The binder covers a surface of the bacterial divalent-cation tolerance protein CutA where loops meet helices and strands, mixing aromatic, polar and acidic side chains.

Target sequence: MTNGGPALVVLVTVPSDAQAVELGQRLVDERLAACVNVVPGITSIFMWEGRREEAAETLLLIKTRREGYPALQQRILELHPYSVPEILALAVVEGSPAYLQWVRDSVPVEGR

Starting antibody Fv: VH: QVQLQESGPGLVKPSETLSLTCTVSGFDITSYGLHWVRQAPGKGLEWLGVIFTKGIPYYNTPFTSRLTISVDTSKNQFSLKLSSVTAADTAVYYCARESRHQRFHWGQGTLVTVSS VL: EIVLTQSPDFQSVTPKEKVTITCRASQSIDKNLHWYQQKPDQSPKLLIKHASTLESGIPSRFSGSGSGTDFTLTINSLEAEDAATYYCQQVYTRPFTFGQGTKLEIK

Backbone model:
């Protein structure tokens, strides 16, 4: 099926590697994502109460299709330990055709 | 600055509903996790529940039938209602805001006594 | 769901000594554990976040360690003002449960 929206890469951070792996496994098992890359050892730098703070976190790169994003986001909100998690979707503007088709096939969406 | 202040009656009769309000300032309450925690006199801390993402609550299992947490965005407040109270519900009640990376801001706490 | 068990429940301690408090989780929570200090008639004060990160403004004599199921709060060179009750809290999955508390008193 090629009439769906573009593929997305969804960026999510979690506080631990184990939670990243567990979340990634759940999303793939539930067919909300085609693939999840888990990137350990990131440093998040941000302002907190007027001071620069740093936190060690783990990044997930989640490959999915646009039509599946609402369900994906909802599931992440249910499973994520933060009440306000970082969830950012980036549109894939180009990619190898076979890989992009595999992403669409891996995330079934009714009528798409 | 972020501030949270609990308010409500300090005395509630058994079998009635305990009702508390947390008034907040310095942030938009719909963008954060909003928690209630209590502590019975001489006892430890007990997590009651959280509400986040525009009024979707999660309650600790023992309280699912009696507890309601709600948000009033126009007043910058969130509330706790605990029905059918007994003396066991006598406690200091704290509200708290969960910020990004689980940084918590706590209110000062308010004592609620359940007594005739 | 996740039970946290602290040890000891109570400890009488001498100033300048090292104090160790433990928290054990009933299942792995990775590093998703906070430590709090609470003095009488006060709200809990965050000391350590995510097992080992010291909260801003907390004295460096406080430290945390551990991951998985076993966690430790350490106070190096205890001060008289450290007499308080200490709680661990898991922040891995809701409900975010607390340990039963450890009360430290000064001899």
């Amino acid at each position: 099926m090629t009439n769906g929206g573009p593929a997305l890469v969804v960026l999510v951070t979690v506080p631990s590697d184990a939670q990243a792996v567990e979340l990634g496994q759940r999303l793939v098992d539930e067919r909300l994502a085609a693939c999840v890359n888990v990137v350990p050892g990131i440093t998040s730098i941000f302002m907190w109460e007027g001071r620069r703070e740093e936190a060690a976190e783990t990044l997930l790169l989640i490959k999915t299709r646009r039509e599946g994003y609402p369900a994906l986001q909802q599931r992440i909100l249910e499973l994520h330990p933060y009440s306000v998690p970082e969830i950012l979707a980036l549109a894939v503007v180009e990619g190898s055709p076979a890989y992009l088709q595999w992403v669409r096939d891996s995330v079934p969406v009714e009528g798409r | 600055q972020v501030q949270l202040q609990e308010s409500g009656p300090g005395l509630v009769k058994p079998s009635e509903t305990l009702s508390l309000t947390c008034t907040v300032s310095g942030f938009d309450i719909t963008s954060y996790g909003l928690h209630w925690v209590r502590q019975a006199p001489g006892k430890g801390l007990e997590w009651l529940g959280v509400i986040f993402t525009k009024g979707i609550p999660y309650y600790n299992t023992p309280f699912t039938s009696r507890l309601t947490i709600s948000v009033d965005t126009s007043k910058n407040q969130f509330s706790l209602k605990l029905s059918s109270v007994t003396a066991a519900d006598t406690a200091v009640y704290y509200c708290a805001r969960e910020s990004r990376h689980q940084r918590f801001h706590w209110g000062q706490g308010t004592l609620v006594t359940v007594s005739s | 769901e996740i039970v946290l068990t602290q040890s000891p429940d109570f400890q009488s301690v001498t100033p300048k000594e090292k104090v160790t408090i433990t928290c054990r989780a009933s299942q792995s929570i990775d590093k998703n554990l906070h430590w709090y200090q609470q003095k009488p008639d006060q709200s809990p004060k965050l000391l350590i976040k995510h097992a080992s990160t010291l909260e801003s403004g907390i004295p460096s004599r406080f430290s945390g360690s551990g991951s998985g199921t076993d966690f430790t709060l350490t106070i190096n060179s205890l001060e008289a003002e450290d007499a308080a009750t200490y709680y661990c809290q898991q922040v891995y999955t809701r409900p975010f449960t607390f340990g039963q508390g450890t009360k430290l008193e000064i001899k």

All structures and effects on binding here are computed rather than measured. H: and L: mark the binder's heavy and light chains, each numbered sequentially, and unprefixed residues belong to CutA. Each step is compared with the baseline, the best design so far.

Q: With H:p.Glu98Val, is the binder predicted to become less sticky?

A: Yes, far less sticky in the model. In CDR-H3, H:Glu98 hydrogen-bonds to both the backbone and side chain of Ser83. Valine's side chain cannot, which may explain the loss, although the variant has no reliable pose.

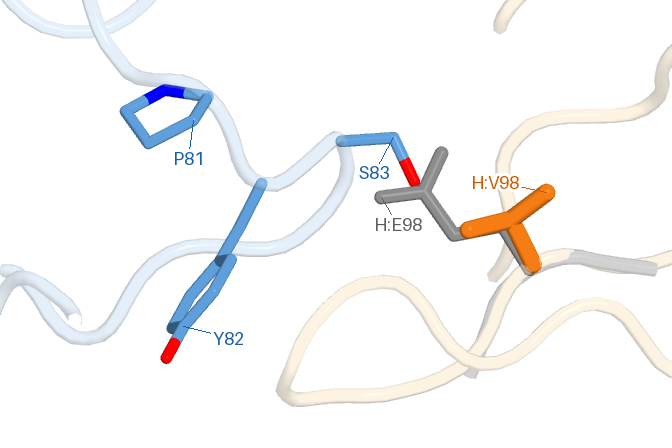
H:p.Glu98Val laid onto the baseline pose, with the old side chain gray, the new one orange, and target Pro81, Tyr82 and Ser83 blue. Only one of the repeated predictions is pictured each time, with dashes for its possible hydrogen bonds; the text counts only contacts that most of the models share.

Q: Explain what L:p.Asp30Leu does to binding.

A: It greatly impairs predicted binding. L:Asp30 in CDR-L1 hydrogen-bonds to Ser16 and the Ala18 backbone. The variant cannot be placed confidently, but leucine plausibly leaves those polar groups without a partner.

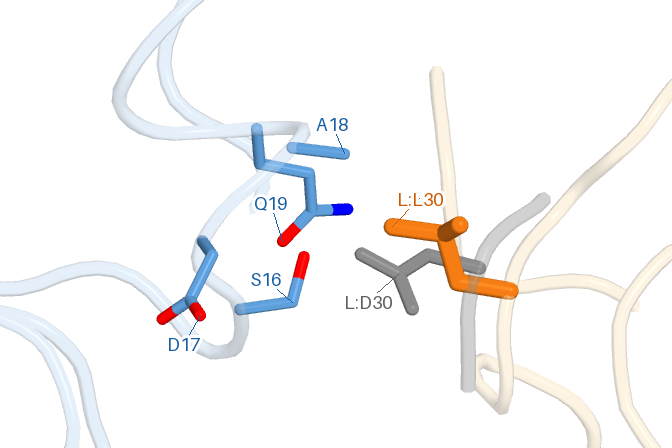
L:p.Asp30Leu beside Ser16, Ala18 and Gln19.

Q: True or false: H:p.Gln102Asn changes binding very little.

A: False; computed binding deteriorates. H:Gln102 in CDR-H3 hydrogen-bonds to the Pro81 backbone and rests against Tyr82. Asparagine, one carbon shorter, may not reach, though the new pose is uncertain.

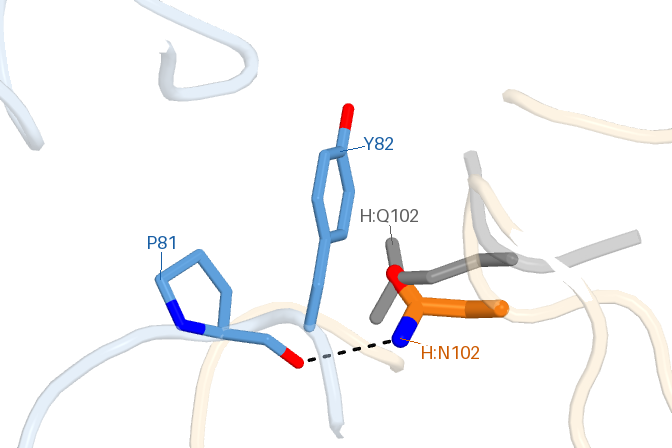
H:p.Gln102Asn with Pro81 and Tyr82.

Q: Say whether H:p.Phe52Val raises predicted binding.

A: It does, and the variant becomes the baseline. Both side chains at this CDR-H2 position lie against Ser83. Elsewhere, H:Tyr58 gains a hydrogen bond to the Glu78 backbone, and H:Arg100 gains packing against Tyr82 and Glu86. The smaller valine may let the loops settle closer.

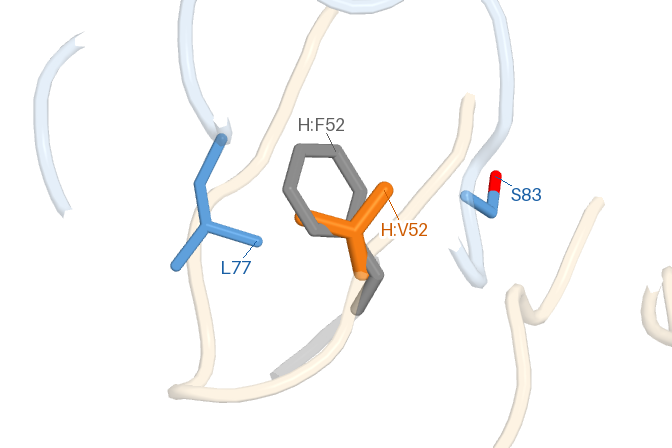
H:p.Phe52Val near Leu77 and Ser83.

Q: Might H:p.Tyr32Ile with H:p.Arg103Ile make a weaker binder?

A: Yes, a far weaker one is predicted, with no dependable pose. In the baseline, H:Tyr32 in CDR-H1 only grazes Val84, whereas H:Arg103 in CDR-H3 lies against Phe46 and Trp48 and forms a salt bridge with Glu53. Branched isoleucine may fit poorly there, but either mutation could be responsible.

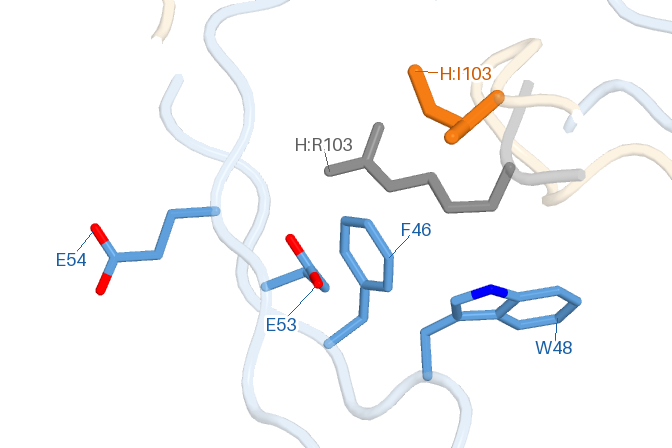
H:p.Arg103Ile with Phe46, Trp48 and Glu53.

Q: With H:p.Ser31Tyr and H:p.Arg103Thr, does the binder become less sticky?

A: Yes, it is modelled as less sticky. H:Tyr31 in CDR-H1 skims Val84 just as serine does. H:Thr103 loses Phe46 and Glu53 and hardly reaches Trp48, while L:Glu55 loses its hydrogen bond to Trp48. Threonine may be too short, though this pair does not isolate it.

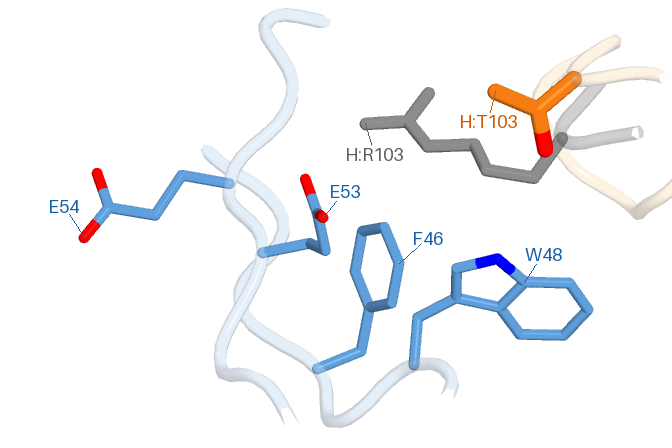
H:p.Arg103Thr with Phe46, Trp48 and Glu53.

Q: Explain what H:p.Arg103Gln does to binding.

A: It leaves predicted binding about unchanged, so arginine stays. Glutamine gives up Phe46 and the Glu53 salt bridge but still leans on Trp48, which H:Arg97 now contacts too. This suggests that covering the tryptophan matters more than carrying a positive charge.

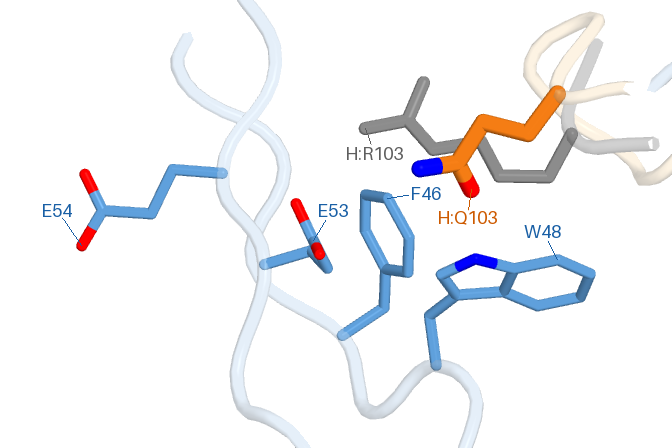
H:p.Arg103Gln with Phe46, Trp48 and Glu53.

Q: True or false: compared with the baseline, H:p.His101Tyr plus L:p.Glu55Arg changes binding very little.

A: True, as computed, and neither is kept. In CDR-H3, H:His101 contacts Phe46 and Tyr82 and hydrogen-bonds to Glu57. Tyrosine trades that bond for added packing against Ser44, Ala55 and Glu57. In CDR-L2, L:Glu55 hydrogen-bonds to Trp48 near the like-charged Glu53, whereas arginine forms a salt bridge with Glu49. Gains and losses may cancel.

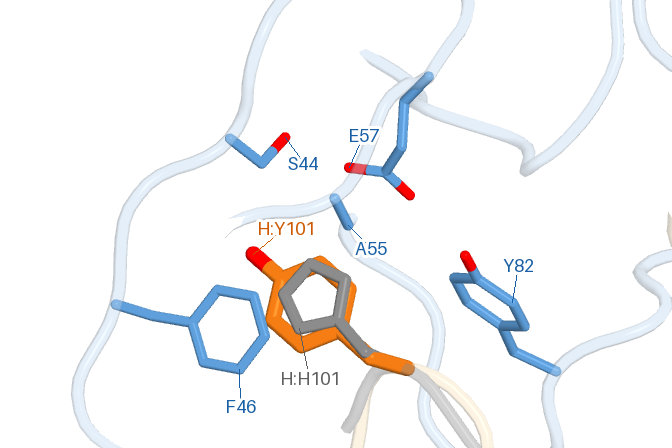
H:p.His101Tyr among Ser44, Phe46, Ala55, Glu57 and Tyr82.

Q: Say whether H:p.Arg103Ser with L:p.Asp30Lys raises binding.

A: It doesn't; predicted binding falls sharply, and no trustworthy pose emerges. Serine probably cannot cover Phe46 and Trp48, and lysine may not reproduce aspartate's hydrogen bond to Ser16. Their separate effects are unknown.

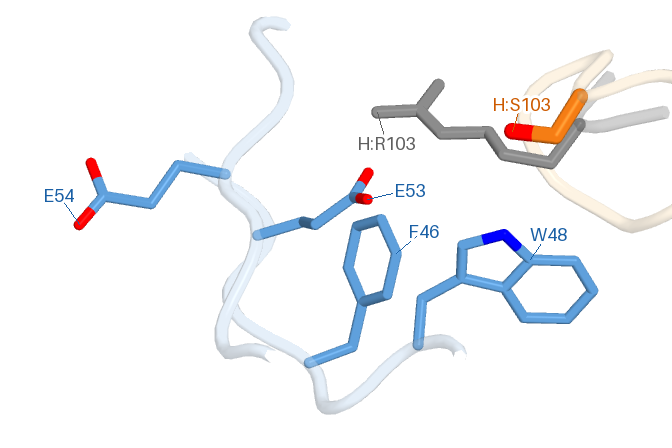
H:p.Arg103Ser with Phe46, Trp48 and Glu53.

Q: Could you tell me if H:p.Gln102Tyr makes a weaker binder?

A: Yes, weaker by prediction. Tyrosine sits against Pro81 and Tyr82 but lacks glutamine's hydrogen bond to the Pro81 backbone, and H:Arg100 loses packing against Tyr82 and Val84. Together with the asparagine result, this suggests the site needs an amide at glutamine's reach.

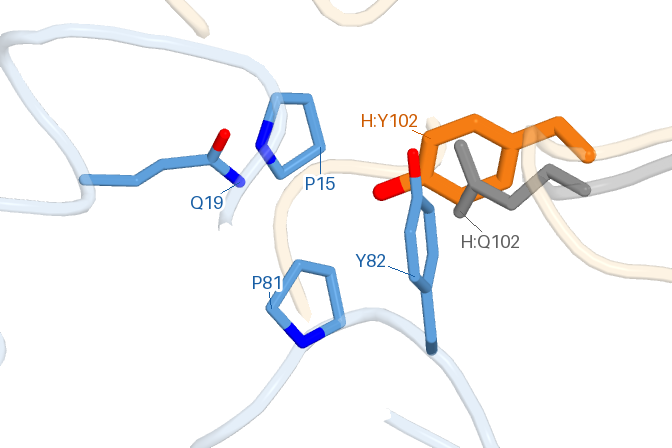
H:p.Gln102Tyr with Pro15, Gln19, Pro81 and Tyr82.

Q: Do H:p.Arg100Pro and L:p.Arg94Tyr make the binder less sticky?

A: Yes, it is expected to be far less sticky. H:Arg100 in CDR-H3 forms salt bridges with Glu57 and Glu86 and hydrogen-bonds to Thr13. L:Arg94 in CDR-L3 hydrogen-bonds to the backbones of His80 and Tyr82. Losing either arginine could hurt, and proline may distort the loop, but the pose is too uncertain to tell.

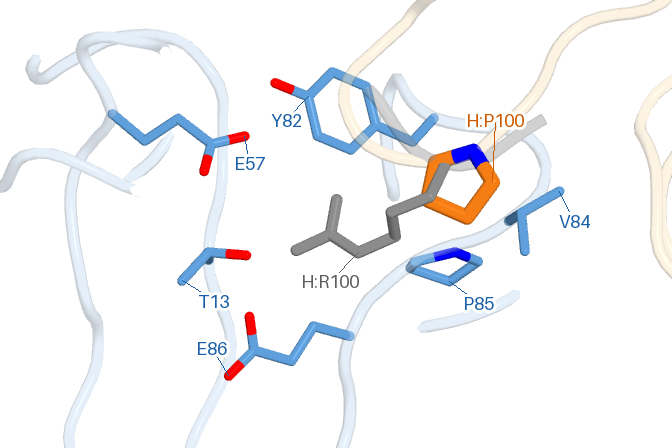
H:p.Arg100Pro with Thr13, Glu57, Tyr82 and Glu86.

Q: Explain what H:p.Tyr58Leu does to binding.

A: It enhances modelled binding and joins the baseline. This CDR-H2 position exchanges a hydrogen bond to the Glu78 backbone for packing against that residue. Nearby, H:Ile56 now meets Gln74 and Leu77, and H:Lys54 hydrogen-bonds to Gln73. The more compact leucine may seat the loop better along this helix.

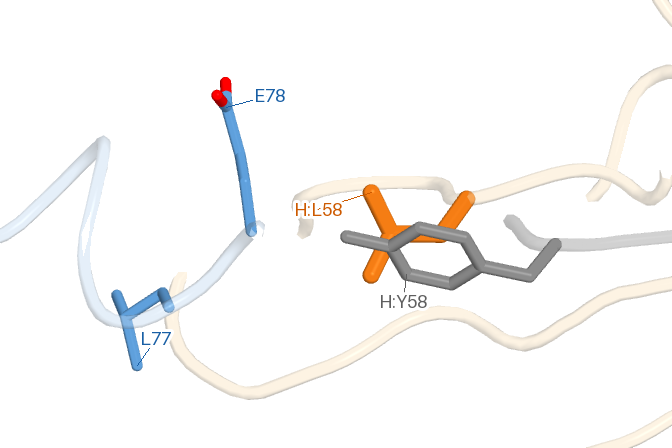
H:p.Tyr58Leu beside Leu77 and Glu78.

Q: True or false: H:p.Ser31Asn changes binding very little.

A: True; the prediction is about level, and serine stays. Both residues merely brush Val84, so this edge position probably contributes little.

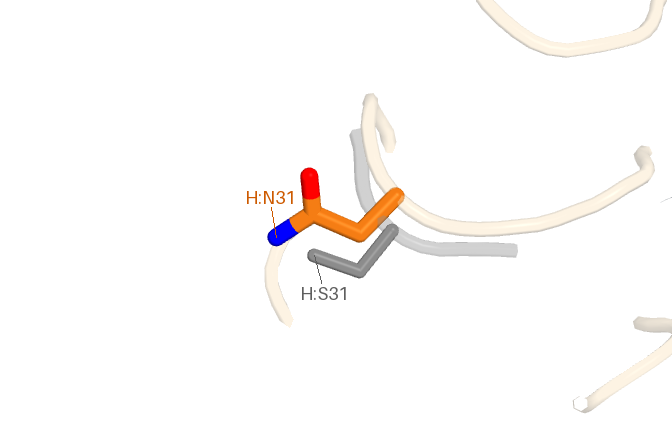
H:p.Ser31Asn, with no target residue close enough to draw.

Q: Say whether H:p.Lys54Gly with L:p.Asn32Ser raises predicted binding.

A: It does, and both enter the baseline. The residues' own contacts do not explain this. In CDR-H2, glycine loses lysine's hydrogen bond to Gln73 and most of its contact with Leu77. In CDR-L1, serine loses asparagine's hydrogen bond to Gln19. However, H:Thr53 gains a backbone-to-backbone hydrogen bond with Ser83 and packing against Val84. Glycine's flexibility might permit that, but neither mutation is tested alone.

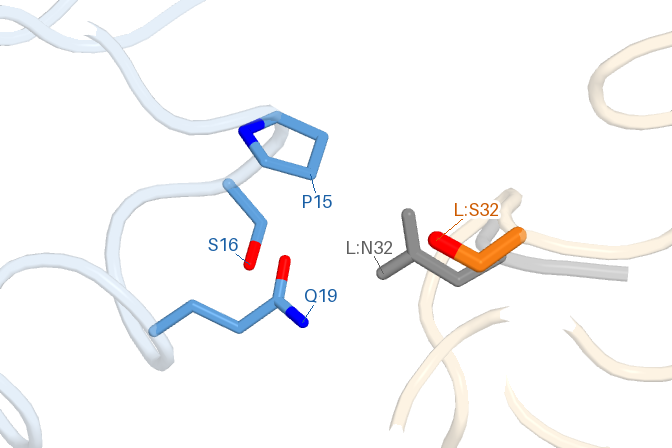
L:p.Asn32Ser near Pro15, Ser16 and Gln19.

Q: Might H:p.Tyr32Met make a weaker binder?

A: Not weaker, just about equivalent in the model, so tyrosine stays. Either side chain scarcely meets Val84, which may explain the tolerance. H:His105 loses its contacts with Trp48 and Glu49 at no evident cost.

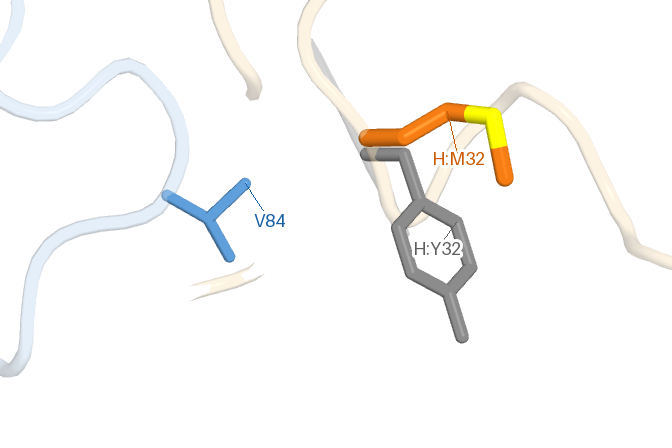
H:p.Tyr32Met beside Val84.

Q: With H:p.Arg103Glu and L:p.Glu55Ile, does the binder become less sticky?

A: No, it is predicted to be about equally sticky, and the baseline stands. H:Glu103 loses the salt bridge and sits near the like charges of Glu49 and Glu53, yet lies against Trp48 and hydrogen-bonds to it. L:Ile55 makes no steady contact, giving up L:Glu55's bond to Trp48 and its charge near those same acids. One glutamate may simply take over the other's role.

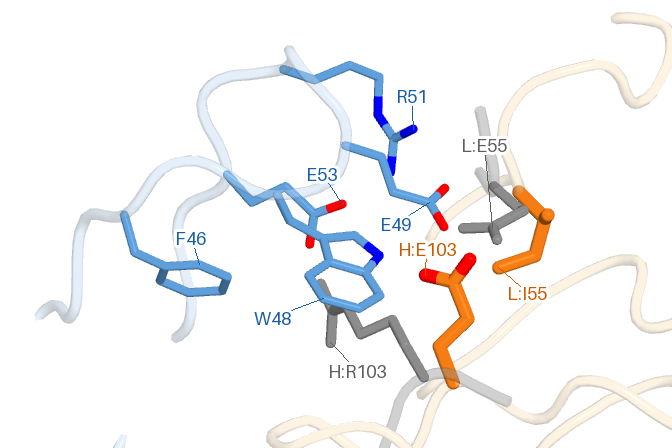
H:p.Arg103Glu and L:p.Glu55Ile with Phe46, Trp48, Glu49 and Glu53.

The best design overall carries H:p.Phe52Val, H:p.Lys54Gly, H:p.Tyr58Leu and L:p.Asn32Ser. It ranks far above the start in predicted binding, and its interface is modelled with moderate confidence.

Final sequence: VH: QVQLQESGPGLVKPSETLSLTCTVSGFDITSYGLHWVRQAPGKGLEWLGVIVTGGIPLYNTPFTSRLTISVDTSKNQFSLKLSSVTAADTAVYYCARESRHQRFHWGQGTLVTVSS VL: EIVLTQSPDFQSVTPKEKVTITCRASQSIDKSLHWYQQKPDQSPKLLIKHASTLESGIPSRFSGSGSGTDFTLTINSLEAEDAATYYCQQVYTRPFTFGQGTKLEIK

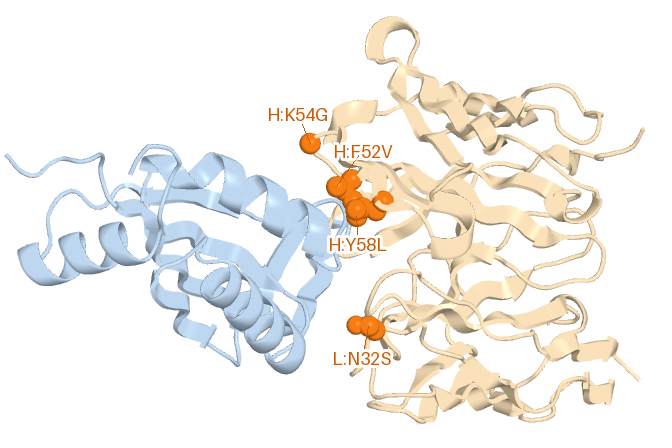
The final complex, with CutA pale blue, the binder pale orange, and side chains that differ from the start as orange spheres.

Against this surface, the predictions favor an interface centred on CDR-H3: glutamate at H:98 to hydrogen-bond with Ser83, glutamine at H:102 to reach the Pro81 backbone, and a long side chain at H:103, not necessarily positive, to cover Trp48. They also favor aspartate at L:30 beside Ser16 and, on evidence from a paired change, keeping the arginines at H:100 and L:94. In CDR-H2 they prefer compact aliphatic residues to aromatic ones at H:52 and H:58, along with glycine at H:54 when accompanied by serine at L:32.

They disfavor hydrophobic replacements for the acids at H:98 and L:30, and a shorter or bulkier residue at H:102. Short or branched side chains at H:103 also look best avoided, although each appears only alongside another mutation.